# Mutating a minibinder against a TniQ family protein

The site on this TniQ family protein from Gammaproteobacteria posed a mixed chemical problem. It offered leucine, proline and aromatic side chains, which call for nonpolar partners, alongside glutamates, arginines and a lysine, which are costly to shield from water without compensation. A 66-residue minibinder with three helices had to accommodate both kinds of surface.

Target sequence: MHNFPIPHHNELIYSTVARAGVRFGITSPKRLLDEVFDNRTVIATIDIPSNLSCISNQLKNTGKYSVEELIYQHTMFPLYALFTNEETRLKIINKMKGNTKGIAHLSLGITASKIKIPKSFYFCPKCAEEQLLYGETYWSREWYLPELPCPKHHTLNILDSSPQDSRHHFQPCSNKKPPCRFFFKLDFID

Starting binder sequence: MDFLEDYALTPRNPDLSKYENMEAFGERRVARARTPEEREEAERQSREMLDYGRAHGPGFNARPRR

All structures and binding changes described here came from computation, and none was measured in an experiment. Each design was made from the running best, initially the starting binder, and compared with it.

Design 1. Mutating the binder's Phe60 to Ile was predicted to weaken binding greatly. Phe60, in the loop after helix 3, had rested against target Phe83, and without it the binder could not be placed reliably. A branched aliphatic side chain probably could not reproduce the fit between two aromatic rings.

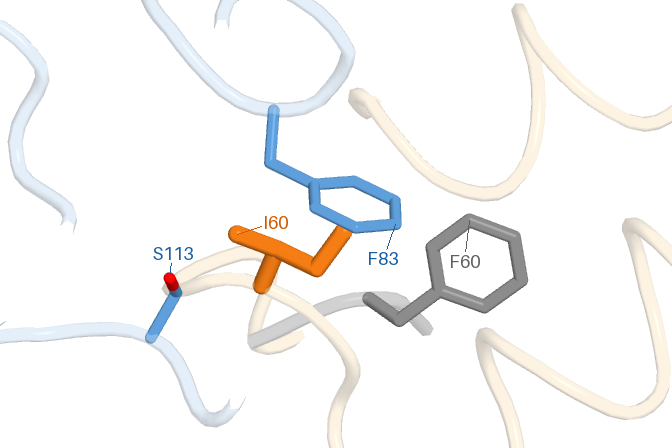
Phe60 to Ile is overlaid on the earlier pose, with the old side chain gray, the new one orange, and target Phe83 and Ser113 blue. The close-ups each come from a single predicted structure, whose polar contacts are dashed; some don't hold up in repeat predictions, and the text doesn't count them.

Design 2. Leu4 to Val, in binder helix 1, sharply weakened predicted binding. The leucine had nestled against target Leu79 and Leu82, whereas the variant yielded no trustworthy complex. Valine is also nonpolar but is a carbon shorter, so it may have fallen short of that pair.

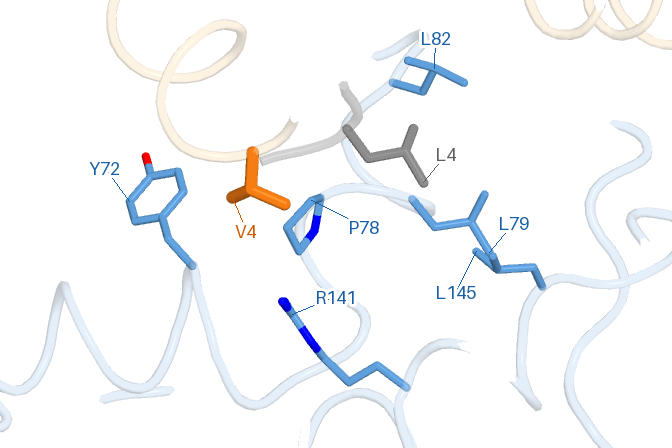
Leu4 to Val is laid onto the earlier pose among target Pro78, Leu79, Leu82 and Leu145.

Design 3. Tyr52 to Asn and His56 to Leu, both in binder helix 3, were together predicted to weaken binding severely. Tyr52 had covered target Leu79, Leu82, Phe83, Ile115 and Leu148, while His56 had hydrogen-bonded to the backbone of target Lys114 through both its own backbone and its side chain. No dependable pose emerged. Asparagine lacks the broad ring and leucine's side chain cannot form hydrogen bonds, so either could have been responsible.

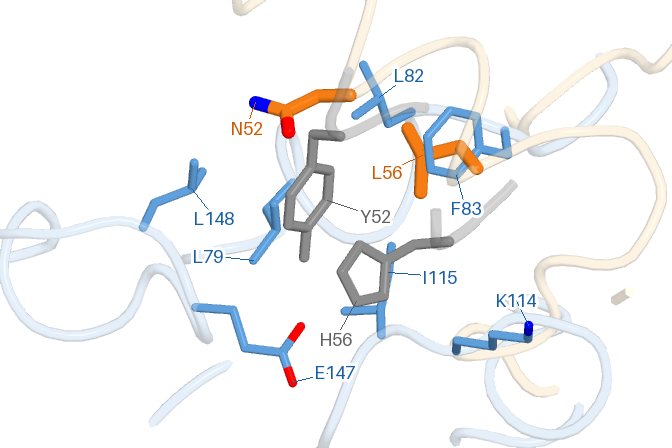
Tyr52 to Asn and His56 to Leu are overlaid on the earlier pose near target Leu82, Phe83, Lys114 and Ile115.

Design 4. Predicted binding fell steeply when binder Ala55 was mutated to Gly. This helix 3 alanine had only grazed target Lys114, so its contacts did not explain the loss or the variant's uncertain placement. Glycine's flexibility may have destabilized the helix.

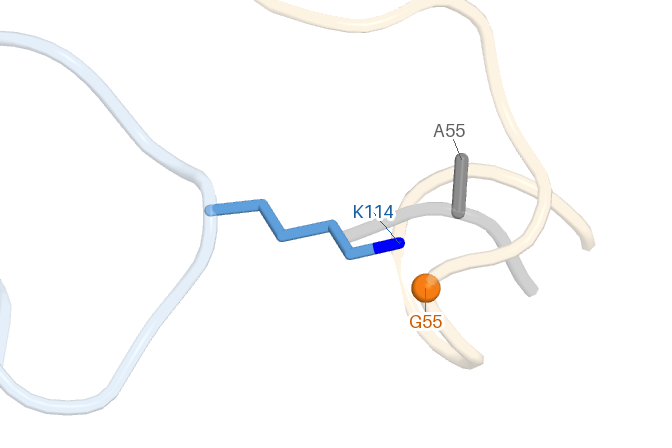
Ala55 to Gly is shown beside target Lys114.

Design 5. Met1 to Gln, at the binder's N terminus, was predicted to weaken binding substantially. Methionine had lain against target Arg141 and Leu145, and the variant had no reliable position on the target. Glutamine is similar in length, which suggested that the nonpolar character of methionine mattered.

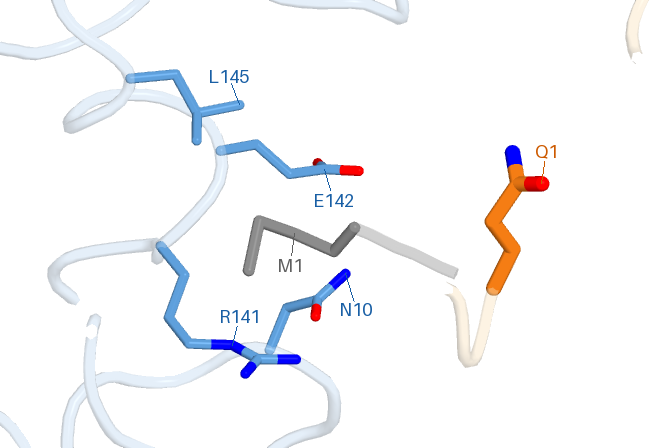
Met1 to Gln is superimposed on the earlier pose with target Asn10, Arg141, Glu142 and Leu145.

Design 6. Changing binder Leu4 to Ile made predicted binding far weaker. The leucine's fit against target Leu79 and Leu82 gave way to an uncertain pose. Because isoleucine matches leucine in size, lost bulk could not be the whole explanation at this position. Isoleucine and valine both branch next to the backbone, a shape that probably suited the helix or its packing less well.

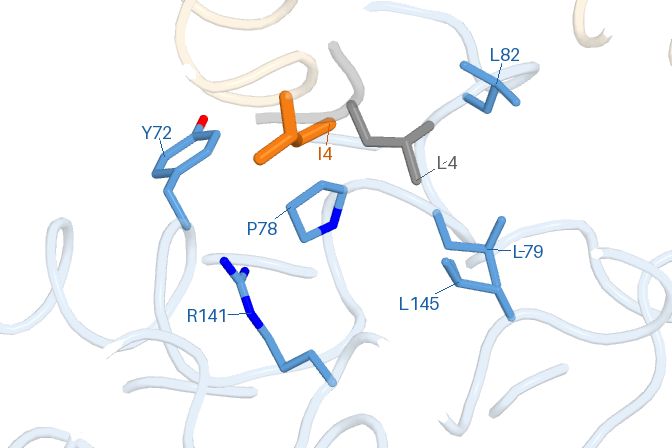
Leu4 to Ile is laid onto the earlier pose near target Pro78, Leu79, Leu82 and Leu145.

Design 7. Leu9 to Arg, in binder helix 1, was predicted to strengthen binding. Leucine had leaned on target Tyr72; arginine kept that contact and added a salt bridge to target Glu69. Its hydrocarbon stem could plausibly stand in for leucine while its charged tip reached the carboxylate. The gain came even though binder Tyr52 lost contact with target Leu79, Ile115 and Leu148. This design became the running best, and Arg9 was carried forward.

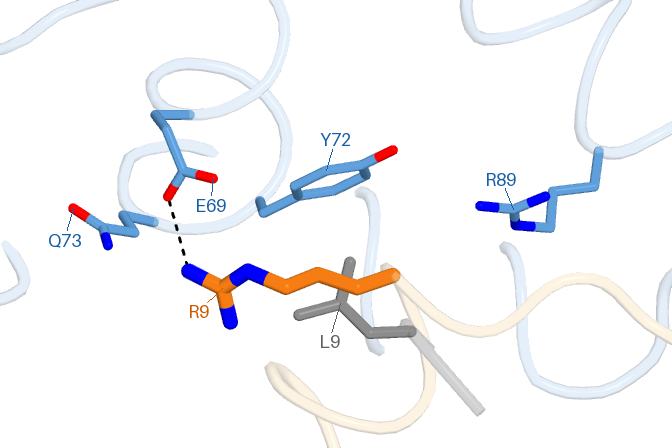
Leu9 to Arg is shown with target Glu69, Tyr72, Gln73 and Arg89.

Design 8. A large drop in predicted binding followed the mutation of Glu5 to Lys in binder helix 1. The glutamate had touched target Gln73 and formed a salt bridge with target Arg141. The variant could not be positioned with confidence, probably because reversing the charge turned attraction into repulsion.

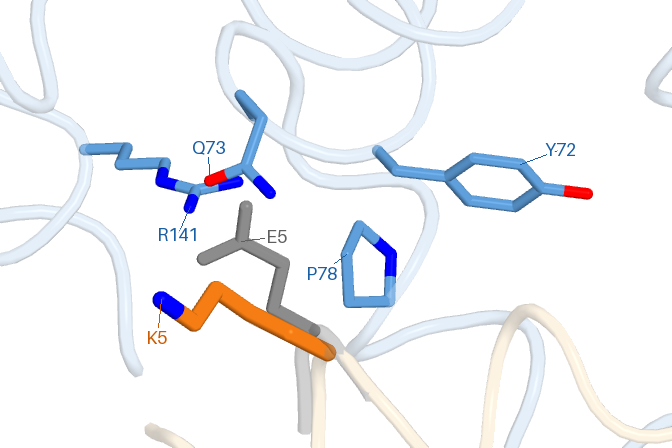
Glu5 to Lys appears with target Tyr72, Gln73, Pro78 and Arg141.

Design 9. Combining binder Arg9 to Met with Phe60 to Tyr was predicted to weaken binding greatly. No convincing complex resulted. Methionine could not maintain the salt bridge to target Glu69, and tyrosine added a polar hydroxyl to the ring that had met target Phe83. The two possible costs could not be separated.

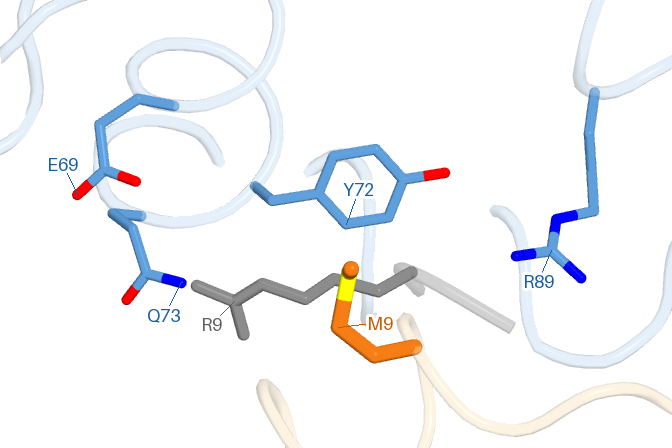
Arg9 to Met is shown near target Glu69, Tyr72, Gln73 and Arg89.

Design 10. Tyr7 to Phe, in binder helix 1, left predicted binding much weaker. Both rings sat against target Leu82. Elsewhere, binder Met1 lost target Leu145 and binder Tyr52 regained target Leu79. These small shifts did not explain why removing one hydroxyl cost so much.

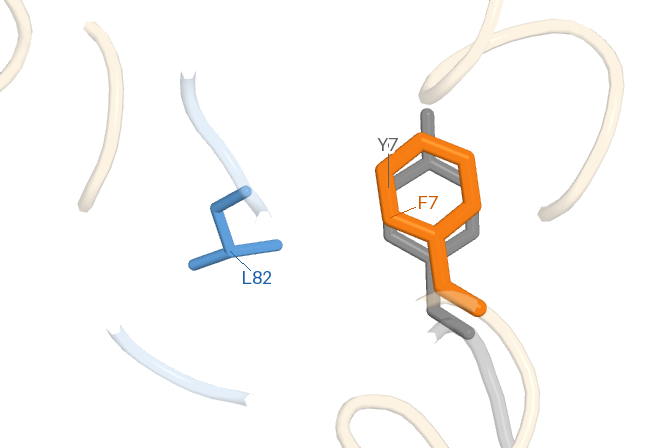
Tyr7 to Phe is shown beside target Leu82.

Design 11. Mutating binder Leu4 to Pro was predicted to weaken binding severely. Leucine had pressed against target Leu82, but proline merely brushed target Pro78. Binder Met1 also lost target Arg141 and Leu145, and binder Glu5 lost target Gln73. Proline's short, rigid ring may have both removed packing and distorted the start of helix 1.

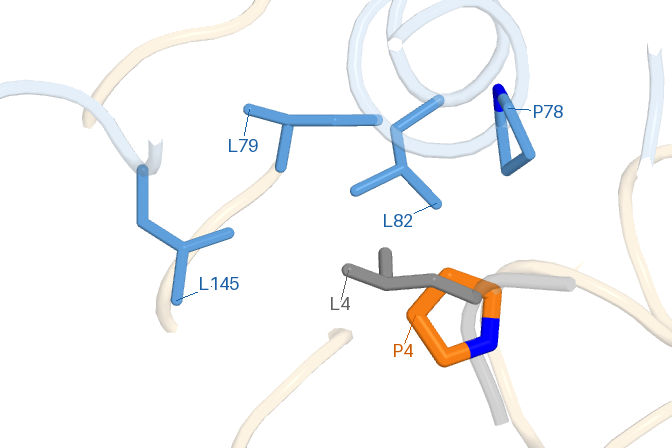
Leu4 to Pro appears with target Pro78, Leu79, Leu82 and Leu145.

Design 12. Binder Leu4 to Glu together with His56 to Phe sharply reduced predicted binding. The original residues had contacted target Leu82 and Lys114, respectively, and the variant's pose was unresolved. A carboxylate beside a nonpolar patch was a likely liability, although the loss of histidine's polar ring may also have contributed.

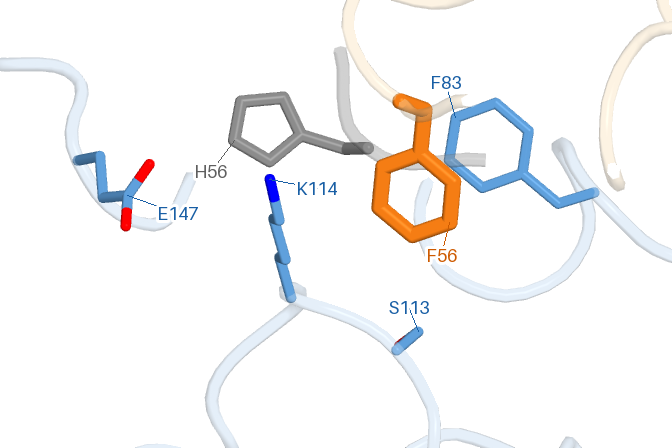
His56 to Phe is overlaid on the earlier pose with target Phe83, Ser113, Lys114 and Glu147.

Design 13. Ala8 to His, in binder helix 1, was predicted to weaken binding considerably. Alanine had tucked against target Phe77 and Pro78, with its backbone hydrogen-bonded to target Arg89. Histidine instead met target Tyr72 and Pro78 and bonded to the latter's backbone. Some packing was gained elsewhere, but binder Arg9 lost target Glu69 and Tyr72, and binder Met1 lost target Leu145. The larger side chain seemed to have displaced its neighbors.

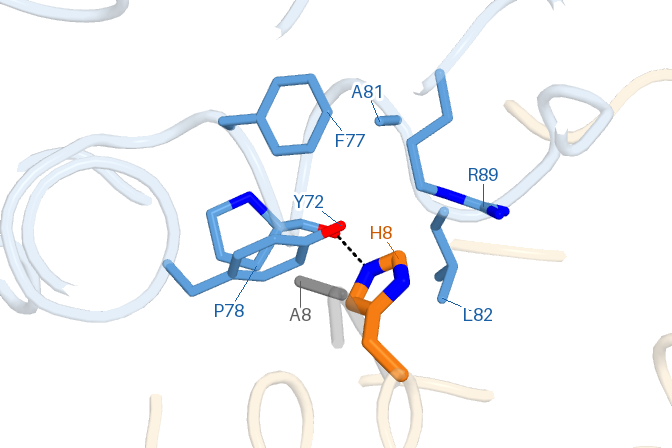
Ala8 to His is shown among target Tyr72, Phe77, Pro78 and Arg89.

Design 14. With binder Ala8 to Leu and Arg12 to Met, predicted binding became far weaker. Arg12, in the loop after helix 1, had hydrogen-bonded to the backbone of target Ala81 and, through its own backbone, to target Glu86, despite lying near the like charge of target Arg89. The variant had no credible pose. Crowding at position 8 or the loss of arginine's polar tip could have outweighed any relief from repulsion.

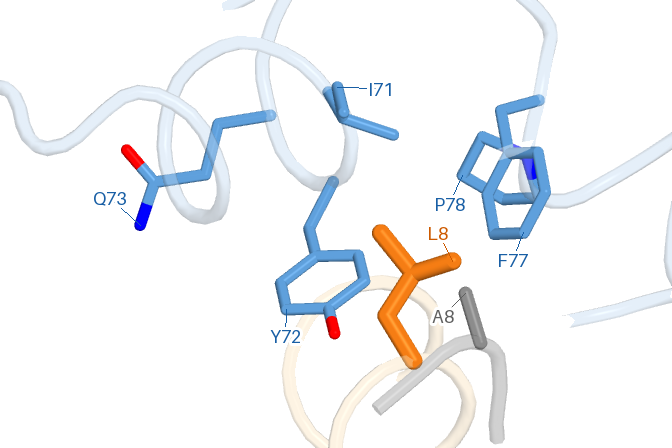
Ala8 to Leu is laid onto the earlier pose near target Tyr72, Gln73, Phe77 and Pro78.

Design 15. Binder Ala8 to Phe, on its own, was predicted to weaken binding drastically. Where a methyl group had fitted against target Phe77 and Pro78, the ring gave no reliable arrangement. Since polar histidine and nonpolar phenylalanine both fared badly, limited space was the likeliest explanation.

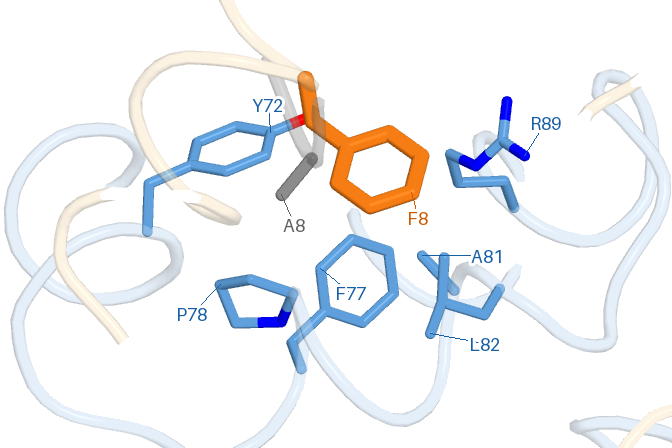
Ala8 to Phe appears among target Tyr72, Phe77, Pro78 and Arg89.

Design 16. Lys18 to Leu and Met22 to Leu, both in binder helix 2, were predicted to strengthen binding greatly. Lys18 had rested on target Phe83 and hydrogen-bonded to its backbone; Leu18 gave up that bond but covered both target Phe83 and Thr84. Leu22 settled against target Leu82, which methionine had scarcely reached. Binder Tyr52 also regained target Leu79 and Ile115, and binder Arg12 picked up target Asn85. Fuller burial of the nonpolar patch probably explained the gain, though neither mutation was tested alone. Both joined Arg9 in the new running best.

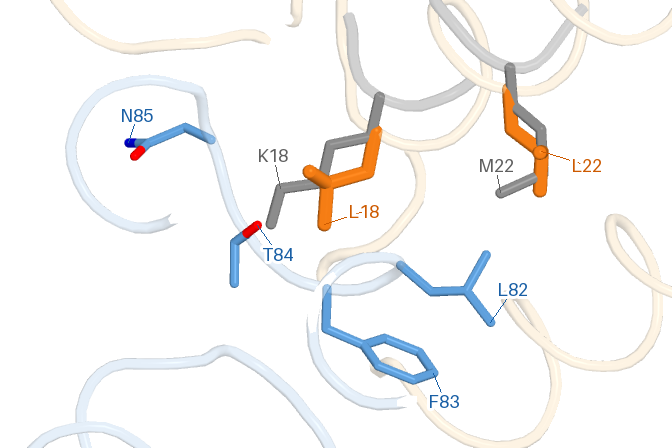
Lys18 to Leu and Met22 to Leu are shown with target Leu82, Phe83, Thr84 and Asn85.

Design 17. Pairing binder Glu5 to Ala with Phe60 to Trp caused a large loss of predicted binding. Alanine forfeited the salt bridge to target Arg141 and only skimmed the surface, while tryptophan, despite its size, hardly met target Phe83. Binder Pro58 gained contact with that ring, but binder His56 lost it, and binder Tyr52 lost both target Ile115 and a hydrogen bond to the backbone of target Pro146. Either mutation could have accounted for the drop.

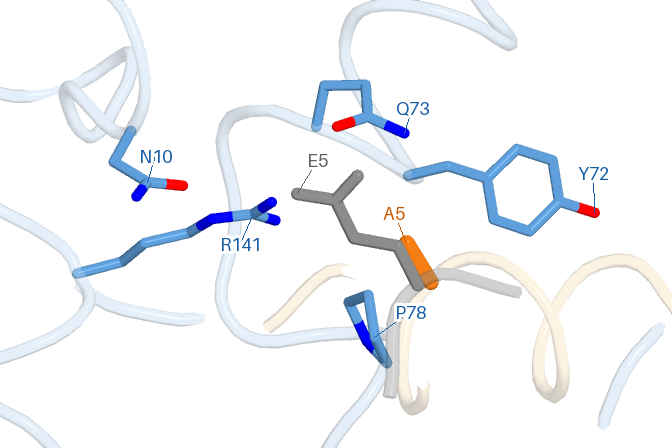
Glu5 to Ala is shown near target Tyr72, Gln73, Pro78 and Arg141.

Design 18. Binder Ala8 to Gln with Leu18 to Ser was predicted to weaken binding markedly. Glutamine added hydrogen bonds to target Arg89 and the backbone of target Pro78 but lost target Phe77. Serine surrendered leucine's packing on target Phe83 and Thr84. Binder Arg12 gained a salt bridge to target Glu86 while losing its earlier contacts with that residue and target Asn85. The new polar interactions apparently did not repay the lost fit, although each mutation's share remained unknown.

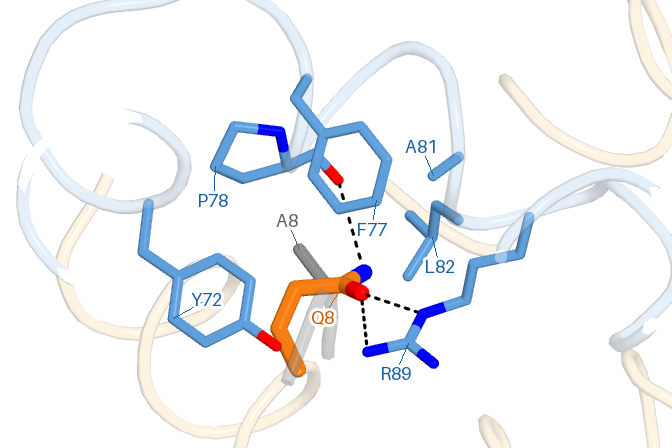
Ala8 to Gln appears with target Tyr72, Phe77, Pro78 and Arg89.

The overall best was design 16, which carried Leu9 to Arg, Lys18 to Leu and Met22 to Leu and was predicted to bind far more strongly than the starting binder.

Final binder sequence: MDFLEDYARTPRNPDLSLYENLEAFGERRVARARTPEEREEAERQSREMLDYGRAHGPGFNARPRR

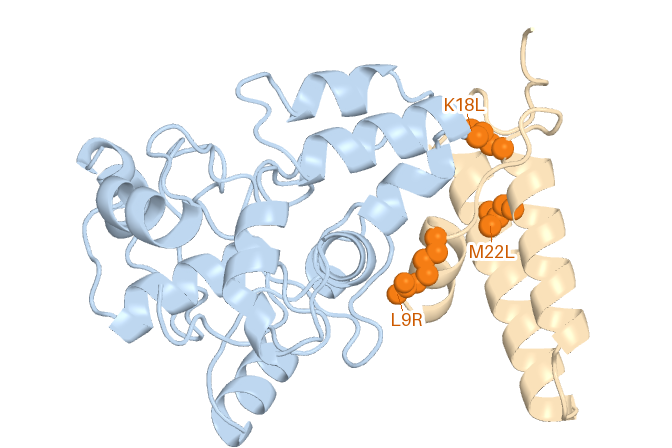
The final complex is shown with the target pale blue, the binder pale orange, and the mutated binder side chains Arg9, Leu18 and Leu22 as orange spheres.

The predictions favored a binder that surrounded target Leu82 and Phe83 with well-fitted hydrophobic side chains: leucines at binder positions 4, 18 and 22, tyrosines at 7 and 52, and phenylalanine at 60. Around that core they favored complementary charges, with binder Glu5 facing target Arg141 and binder Arg9 facing target Glu69. They also preferred methionine at binder position 1, a small alanine at 8, and alanine over glycine at 55. Binder Arg12 and His56 supplied hydrogen bonds, though neither was mutated alone. The changes to avoid, by these predictions, were added bulk at position 8, proline or branching next to the backbone at 4, charge reversal at 5, and even seemingly conservative swaps such as Tyr7 to Phe.